An antibody Fv against a PRD domain-containing protein from Bacillaceae

An arginine projects from a helix of the target, a PRD domain-containing protein from Bacillaceae, offering both a positive charge and a flat group to pack against. It shares the site with a methionine, several glutamines and loops bearing acidic side chains. All structures and effects on binding described here come from computational prediction, not from laboratory measurement.

Target sequence: MKYENLLNQYKSLWQNRQLITDENTPEQVLKMTIQRELLDENAHPRVRKSLYEKFYQAIKRINESTLVAEDKEELISIHIFLMEQLRK

Starting Fv: VH: QVQLQESGPGLVKPSETLSLTCTVSGYSIGGKRTWGWIRQPPGKGLEWIGSINHKRTTNYNPSLKTRVTISVDTSKNQFSLKLSSVTAADTAVYYCARLMVFLDGRGSLSSASFEIWGQGTMVTVSS VL: QSALTQPPSASGSPGQSVTISCTGTSSDVGFYNKISWYQQHPGKAPKLMIYELILRPSGVPDRFSGSKSGNTASLTVSGLQAEDEADYYCSSLTSSGVAVFGGGTKLTVL

Modelled complex:
């Protein structure tokens, strides 16, 4: 339930992203999608934006959205967590 | 909670067919999931055998492809492995697993991992 | 035969960090592929520790982390504990959609 709501809120902010998944839980889909967005995986490797640029843009988009504060906090927390794993 | 349990004969004669069944509990095998088989010879590493998804698309290890059949029986909530023409080299612990699968934007496999494993069953090929 | 190469062994003392590598071609690890990591204690089934390169399933401690640089993925075990002594396998898809495992790494806790 928590991740189903968060995934729906994420999709509302990233409407033009095609989330093609099969058979996965909302948590798995959400975390996989955020990781791939932070890594700029839809772009060719030679022109990918930096992890830090993608992180800044994602946090800014969430913070500037019309989501309720609890949803913003949870989505931002997930982005921070994944950012910490990815910057290692 | 989802659980997988392998069953089948622990001893198979050379040249015969190894036949194993994985019984799934806590989840309907008719759902949108992918199911697979992995084996591990004694003291050695893991080897993927193959998988079958909800559309009955199979994907087999090329080294085994000519001898492998994986199938699903939704009425029994089971999937199975048949490996024909076995030799001593097929002696291993056999695991069934549920896969966690992600697709790319074109609908092709982007990643697969073995999310839930059975406890394994030893199959010995001996005269 | 594996497209994924792992060191056969690794070791560390309690409380230290140990990194296990998994090296492949760009089609298997470096460019597009996602690595998963499995822990296997003797006589037990493997357990998924990391999927999609960095993500942990529920119940896996945060001292297990994944990373990648070029054609090499790494599993790092920090705060090493005796229970971490096990075999560790990486896995990926090839460009043709075939799953492969690395040869495995025996982690010893000294």
């Amino acid at each position: 339930m928590k991740y189903e709501n968060l995934l729906n809120q994420y999709k509302s902010l990233w409407q033009n992203r095609q989330l093609i998944t099969d058979e996965n839980t909302p948590e798995q889909v959400l975390k996989m999608t955020i990781q791939r967005e932070l890594l700029d995986e839809n772009a060719h490797p030679r022109v990918r934006k930096s992890l830090y640029e993608k992180f800044y843009q994602a946090i800014k988009r969430i913070n500037e959205s019309t989501l309720v504060a609890e949803d913003k906090e949870e989505l931002i927390s997930i982005h921070i967590f994944l950012m910490e794993q990815l910057r290692k | 909670q989802v659980q997988l349990q392998e069953s089948g004969p622990g001893l198979v004669k050379p040249s015969e067919t190894l036949s194993l069944t994985c019984t799934v509990s806590g989840y309907s095998i008719g759902g949108k999931r992918t199911w697979g088989w992995i084996r591990q010879p004694p003291g050695k590493g893991l080897e993927w055998i193959g998988s079958i998804n909800h559309k009955r698309t199979t994907n087999y290890n090329p080294s085994l492809k000519t001898r492998v059949t994986i199938s699903v029986d939704t009425s029994k909530n089971q999937f199975s492995l048949k490996l024909s023409s076995v030799t001593a080299a097929d002696t291993a612990v056999y695991y069934c697993a549920r896969l966690m699968v992600f697709l790319d934007g074109r609908g092709s496999l982007s990643s697969a991992s073995f999310e839930i494993w059975g406890q394994g069953t030893m199959v010995t090929v001996s005269s | 035969q594996s497209a994924l190469t792992q060191p056969p062994s690794a070791s560390g003392s309690p409380g230290q960090s140990v990194t296990i590598s998994c090296t492949g071609t760009s089609s298997d690890v470096g460019f597009y592929n996602k690595i998963s990591w499995y822990q296997q204690h003797p006589g037990k089934a493997p357990k998924l520790m990391i999927y999609e390169l960095i993500l942990r399933p529920s119940g896996v401690p945060d001292r297990f982390s994944g990373s990648k640089s070029g054609n090499t993925a790494s599993l790092t075990v920090s705060g090493l504990q005796a229970e971490d002594e096990a075999d560790y396998y990486c896995s990926s898809l090839t460009s043709s959609g075939v799953a492969v495992f690395g040869g495995g790494t025996k982690l010893t806790v000294l």

Numbering is sequential along each chain. Binder residues are always marked heavy or light, and all others, such as that arginine, Arg36, belong to the target. Each candidate is made from the best design so far, called the parent, and compared with it.

The first candidate is heavy R33Y + heavy E115D + light I54V. In the parent, heavy Arg33 lies against Glu23 and hydrogen-bonds to its backbone, heavy Glu115 hydrogen-bonds to Gln28, and light Ile54 nestles among Gln35, Leu82, Gln85 and Leu86. With these substitutions introduced, predicted affinity falls, and the parent stays. The model cannot place this candidate reliably, so its contacts are unknown. The shorter aspartate and valine may fail to reach their partners, but no single substitution can be blamed.

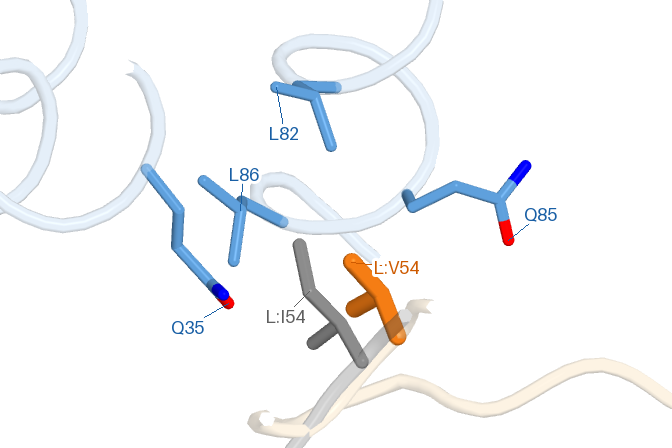
Light I54V, with the old side chain in gray, the new one in orange, and target Gln35, Leu82, Gln85 and Leu86 in blue. Dashes in these pictures mark polar contacts in a single prediction; a bond that most other predictions lack is treated as absent in the text.

Heavy H54L + heavy F102W replaces a histidine that grazes Asp22 and Glu23 and a CDR-H3 phenylalanine that rests on Asn24, Gln28 and Met32. The change is predicted to be probably neutral and is not kept. The leucine finds no lasting partner, while the tryptophan keeps Met32 and otherwise shifts to Thr21, Val29 and Arg36. The larger ring seems to exchange one patch of surface for a comparable one.

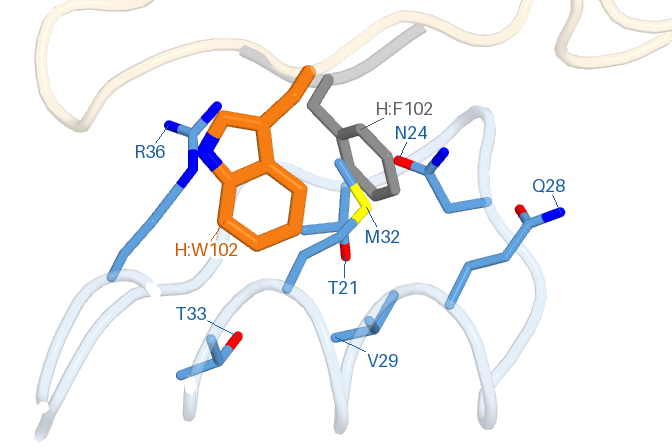
Heavy F102W among target Thr21, Asn24, Gln28, Val29, Met32 and Arg36.

Light K34R alters a CDR-L1 lysine that forms a salt bridge with Glu41. The computed effect is favorable for binding, and this candidate becomes the parent. Arginine preserves the charge and spreads it over a broader group, yet here it holds no persistent contact with the target. The contacts do not explain the gain.

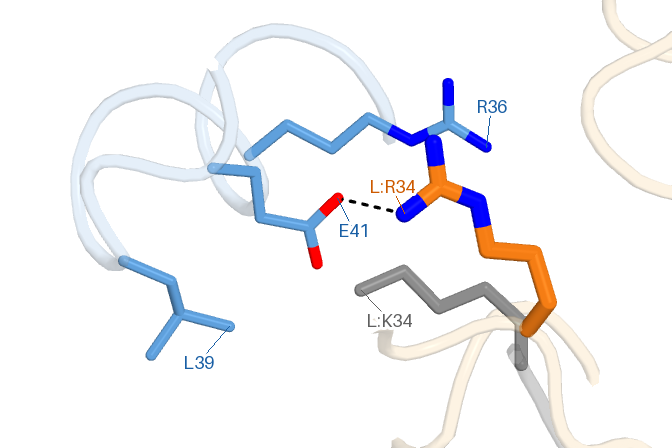
Light K34R beside target Arg36, Leu39 and Glu41.

Heavy H54Y + light G30D changes the CDR-H2 histidine, now just brushing Glu23, and a CDR-L1 glycine with no regular partner. The modelled interface binds far better, and both substitutions are carried forward. Heavy Tyr54 hydrogen-bonds to Asp22 and lies against Glu23, while light Asp30 forms a salt bridge with Arg48 despite the nearby negative charge of Glu41. Around it, light Val29 takes over Pro45 from light Phe31, light Arg34 meets Arg36, and backbone hydrogen bonds from the loop to Arg48 and Glu41 disappear. New polar pairings at previously little-used positions plausibly account for the gain, although their shares cannot be separated.

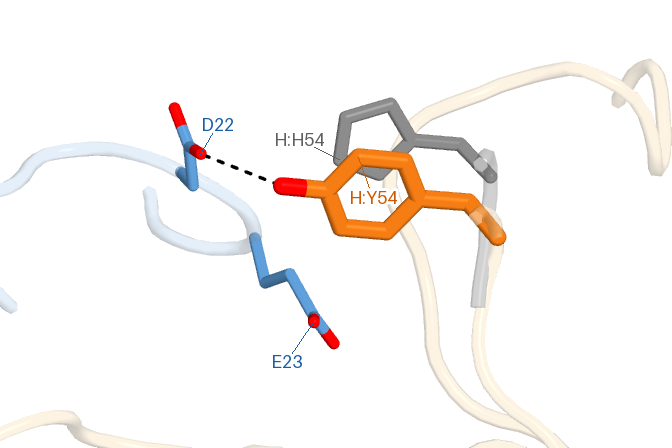
Heavy H54Y beside target Asp22 and Glu23.

Light Y51F + light L53F involves a framework tyrosine that skims Gln28 and a CDR-L2 leucine that skims Gln35. The result is a large predicted loss of binding relative to the parent, which is retained. No dependable pose emerges. The missing hydroxyl or the added bulk might disturb the loop, but there are no contacts to support either explanation.

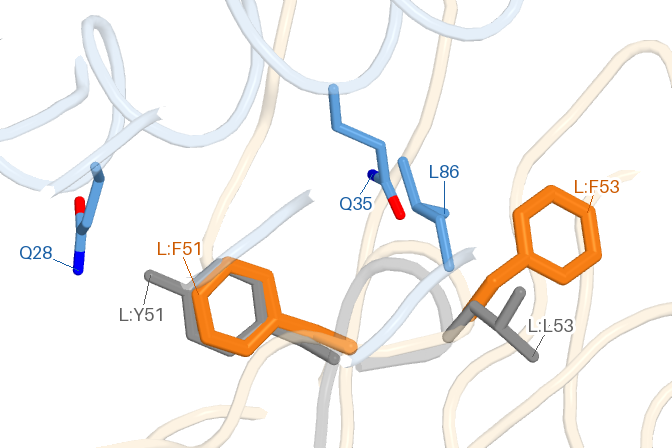
Light Y51F + light L53F with target Gln28, Gln35 and Leu86.

Next comes heavy Y54Q + light E52Y + light L55Y. Heavy Tyr54 engages Asp22 and Glu23, and light Leu55 leans on Lys31. Light Glu52 touches Met32, bonds through its backbone to Gln35 and forms a salt bridge with Arg36. In the modelled complex, this candidate binds far less favorably and is discarded. The glutamine disengages. Light Tyr52 trades the salt bridge for a hydrogen bond to Glu41, and light Tyr55 bonds to Gln35 and the Lys31 backbone, but CDR-H3 loses packing against Asn24 and Gln28. The added contacts apparently cannot repay those lost.

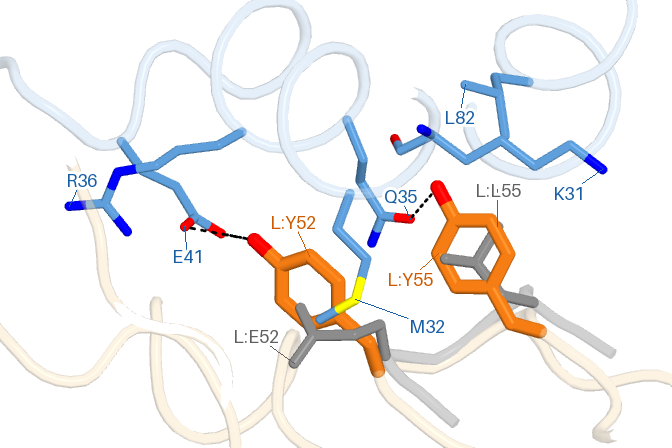
Light E52Y + light L55Y with target Lys31, Met32, Gln35, Arg36, Glu41 and Leu82.

Heavy L103P exchanges a CDR-H3 leucine that rests on Ile20. With proline introduced, predicted affinity holds steady, and the parent is unchanged. Proline still meets Ile20, suggesting that a smaller nonpolar group suffices. Elsewhere, new packing on Glu23 and Glu41 accompanies loss of the bond from heavy Glu115 to Gln28.

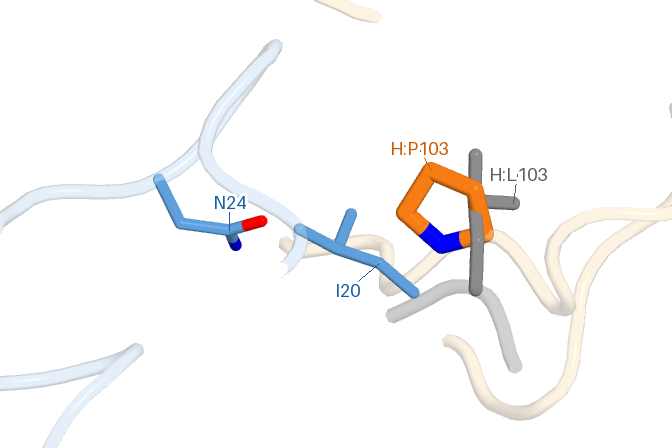
Heavy L103P near target Ile20 and Asn24.

In heavy E115L + light R34Q, the original glutamate hydrogen-bonds to Gln28, and the arginine now pairs with Glu41 while lying against Arg36 despite their like charges. By prediction this is probably a much worse binder, and it is dropped. Neither new side chain stays on the target, and the heavy chain also loses contacts with Glu23 and Asn24. Removing polar links from both chains may loosen the whole interface.

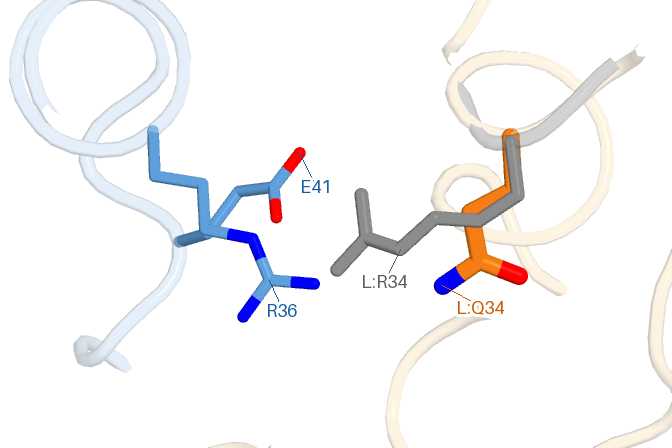
Light R34Q beside target Arg36 and Glu41.

Heavy T34L + light Y51R replaces a CDR-H1 threonine that bonds to Glu23 through both backbone and side chain, along with the tyrosine at the edge of Gln28. The computed effect is strongly unfavorable for binding, so the parent stands. The candidate has no trustworthy pose to interpret. Leucine lacks the threonine hydroxyl, and arginine brings charge to an aromatic framework position, so either could be responsible.

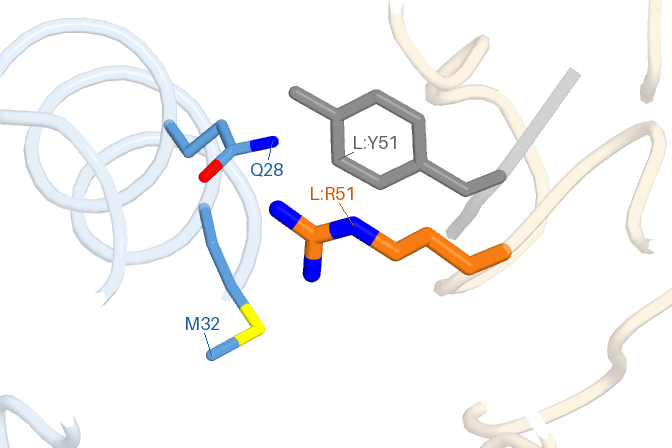
Light Y51R near target Gln28 and Met32.

Heavy L109I changes a CDR-H3 residue with no sustained target contact. The interface is predicted to bind about as well as before, and the substitution is not adopted. Isoleucine also stays clear of the target, which probably explains why moving the side chain's branch point matters so little.

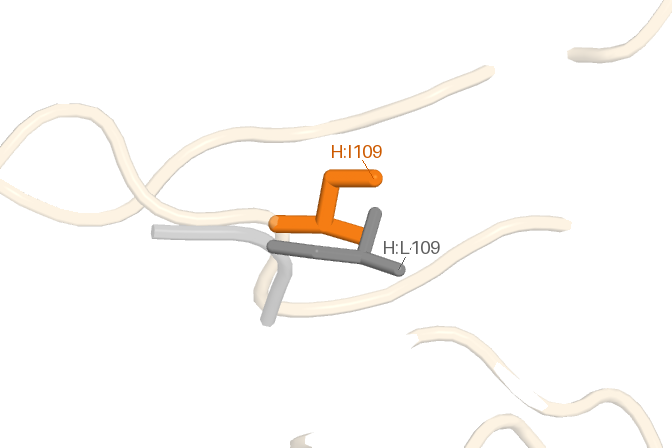
Heavy L109I, with no target residue close enough to be drawn.

Light L55D puts an acid in place of the CDR-L2 leucine that leans on Lys31. For predicted binding, the result is parity with the parent, which remains. The aspartate hydrogen-bonds to Gln35 instead of pairing with the lysine. Light Asp30 gains contact with Glu41, while light Glu52 leaves Met32 and heavy Glu115 loses its bond to Gln28. These exchanges may roughly cancel.

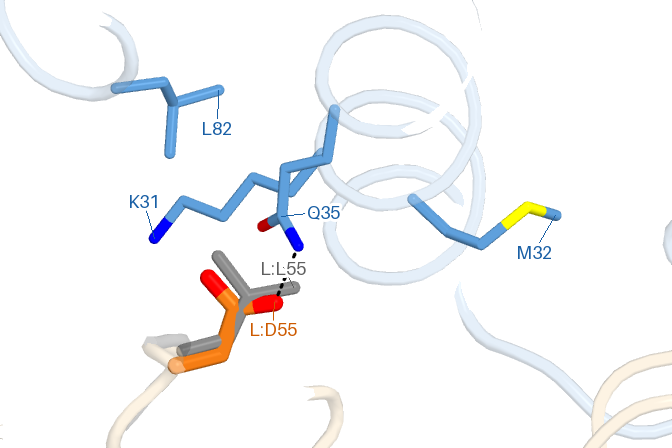
Light L55D with target Lys31, Met32, Gln35 and Leu82.

Heavy F102H + heavy S110L alters the ring covering Asn24, Gln28 and Met32 and a CDR-H3 serine that hydrogen-bonds to Arg36. In the model, the candidate binds far less favorably than the parent and is set aside. Histidine keeps Met32 and bonds to Arg36, but leucine only grazes that arginine, which also loses its hydrogen bond from heavy Ser111 and its salt bridge with light Glu52. Disruption of this polar network is a likely cause, possibly compounded by the smaller ring.

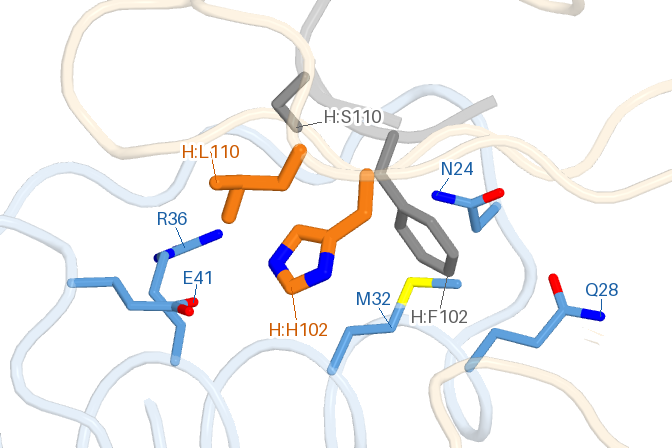
Heavy F102H + heavy S110L with target Asn24, Gln28, Met32, Arg36 and Glu41.

Heavy S110E + light R34Y replaces the same serine on Arg36 and the arginine that spans Arg36 and Glu41. With this pair introduced, expected affinity falls sharply, and the parent is kept. The glutamate forms a salt bridge with Arg36 but sits close to Glu41, to which the tyrosine offers only a neutral hydrogen bond. Bonds from heavy Ser111 and heavy Glu115 also vanish. Adding an acid near Glu41 while removing its positive partner probably outweighs the new bridge.

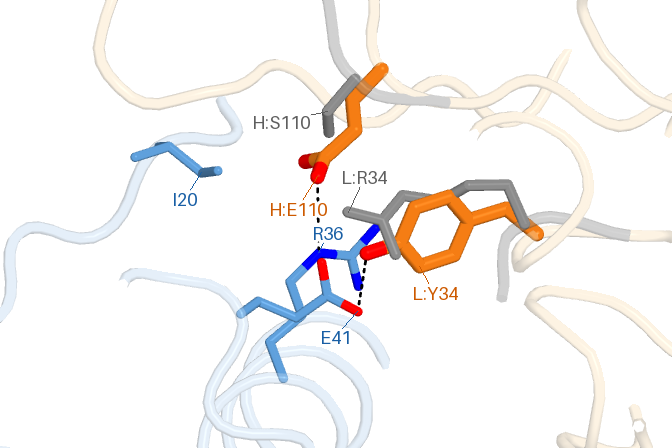
Heavy S110E + light R34Y with target Ile20, Arg36 and Glu41.

Heavy R33A + heavy G105R + light V29P changes the arginine that holds Glu23, a glycine at the fringe of Ile20, and the valine on Pro45. The prediction marks this as probably a better binder, and it becomes the parent. Alanine gives up Glu23, the new arginine only brushes Gln18, Ile20 and Asn42, and proline stays on Pro45. These contacts offer no clear explanation. Proline may stiffen CDR-L1 in a useful shape, but its contribution is not isolated.

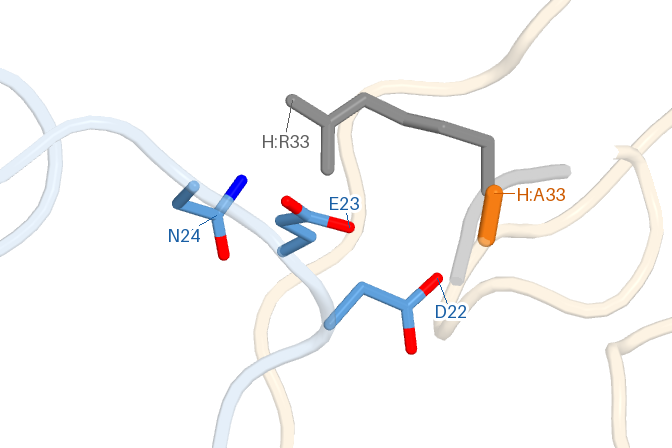
Heavy R33A near target Asp22, Glu23 and Asn24.

Heavy Y54F + light N33I removes polar groups from a tyrosine that now lightly touches Asp22 and a CDR-L1 asparagine that lies on Leu39 and hydrogen-bonds to Glu41. The modelled interface binds far worse, and neither substitution is kept. Phenylalanine still skims Asp22 and isoleucine retains Leu39, but the bond to Glu41 is gone and light Arg34 no longer rests against Arg36. The visible damage points toward the light chain, without excluding a role for the tyrosine hydroxyl.

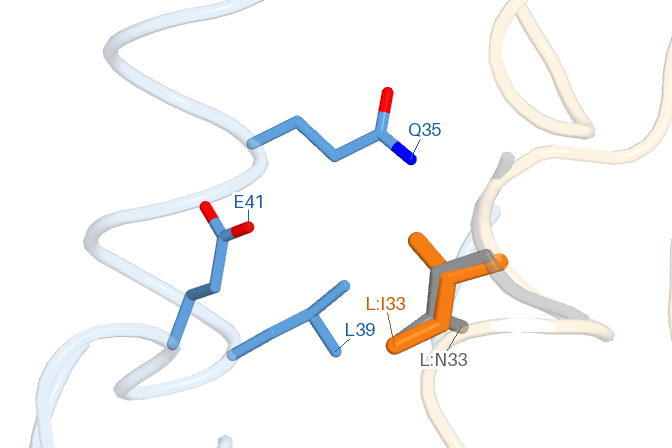
Light N33I beside target Gln35, Leu39 and Glu41.

Heavy K32E + heavy F102L + heavy S110K alters a CDR-H1 lysine bordering Asp22 and Glu23, the ring on Asn24, Gln28 and Met32, and the serine bonded to Arg36. In the computed complex, the candidate binds far less favorably, leaving the parent in place. Heavy Glu32 gains a backbone hydrogen bond with Glu23 and the light chain adds packing on Met32, but the leucine retains only Met32 and the new lysine presses against Arg36. Charge repulsion and reduced coverage are both plausible causes.

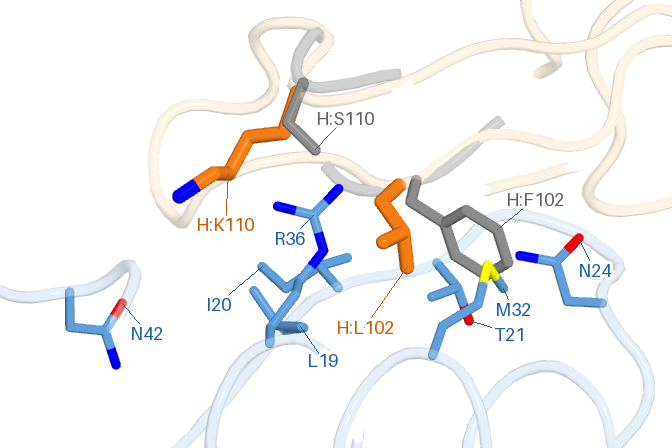
Heavy F102L + heavy S110K with target residues including Ile20, Asn24, Met32 and Arg36.

Heavy F102Y + heavy D104G adds a hydroxyl to that same ring and removes an aspartate that scarcely reaches Ile20. The predicted effect is neutral for binding, and the parent stays. Tyrosine lies on Met32 and Arg36 and hydrogen-bonds to Thr33, while glycine makes no lasting contact. Like tryptophan, tyrosine appears to find an alternative seat of similar value.

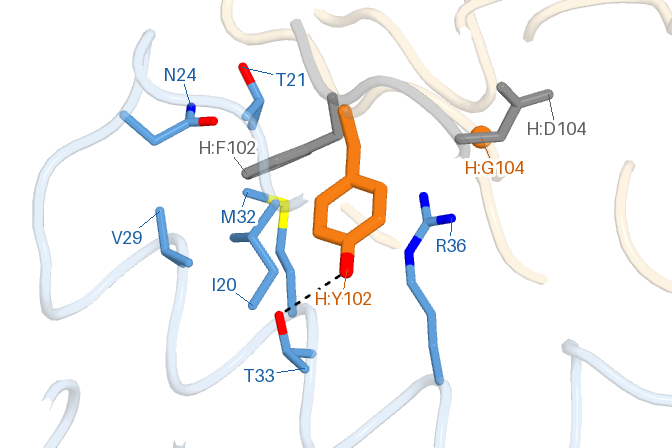
Heavy F102Y + heavy D104G with target residues including Ile20, Met32, Thr33 and Arg36.

The best design overall carries heavy R33A + H54Y + G105R and light V29P + G30D + K34R. It is predicted to bind far better than the starting Fv, and its interface is modelled with confidence.

Final Fv: VH: QVQLQESGPGLVKPSETLSLTCTVSGYSIGGKATWGWIRQPPGKGLEWIGSINYKRTTNYNPSLKTRVTISVDTSKNQFSLKLSSVTAADTAVYYCARLMVFLDRRGSLSSASFEIWGQGTMVTVSS VL: QSALTQPPSASGSPGQSVTISCTGTSSDPDFYNRISWYQQHPGKAPKLMIYELILRPSGVPDRFSGSKSGNTASLTVSGLQAEDEADYYCSSLTSSGVAVFGGGTKLTVL

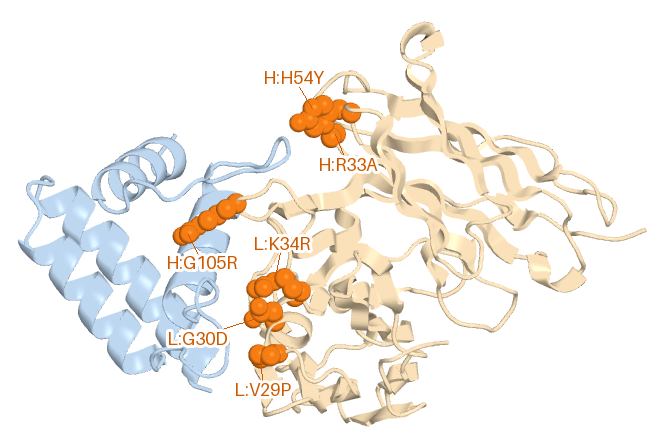
The whole final complex, with the target in pale blue, the binder in pale orange, and side chains that differ from the start as orange spheres.

The predictions favor a binder that satisfies Arg36 and Glu41 together. Small hydroxyl side chains at heavy 110 and 111 and an acid at light 52 surround Arg36, while light Asn33 and light Arg34 engage Glu41. Arginine in place of lysine at light 34 is the only gain traced to a single substitution. An acid at light 30, facing Arg48, and tyrosine at heavy 54 are favored as a pair, and heavy Ala33, heavy Arg105 and light Pro29 as a group.

For packing, the predictions favor a large aromatic ring at heavy 102 over Met32, with candidates bearing phenylalanine, tyrosine or tryptophan faring alike. Heavy Met100 and heavy Glu115 meet Gln28, and light Ile54 lies against Gln35, Gln85 and Leu86. Heavy 103, heavy 109 and light 55 tolerate the substitutions tried. The warnings all come from combined substitutions and are therefore less certain: avoid bulky or charged side chains at heavy 110, smaller ones at heavy 102, replacement of light Tyr51, and loss of the polar and charged partners of Arg36 and Glu41.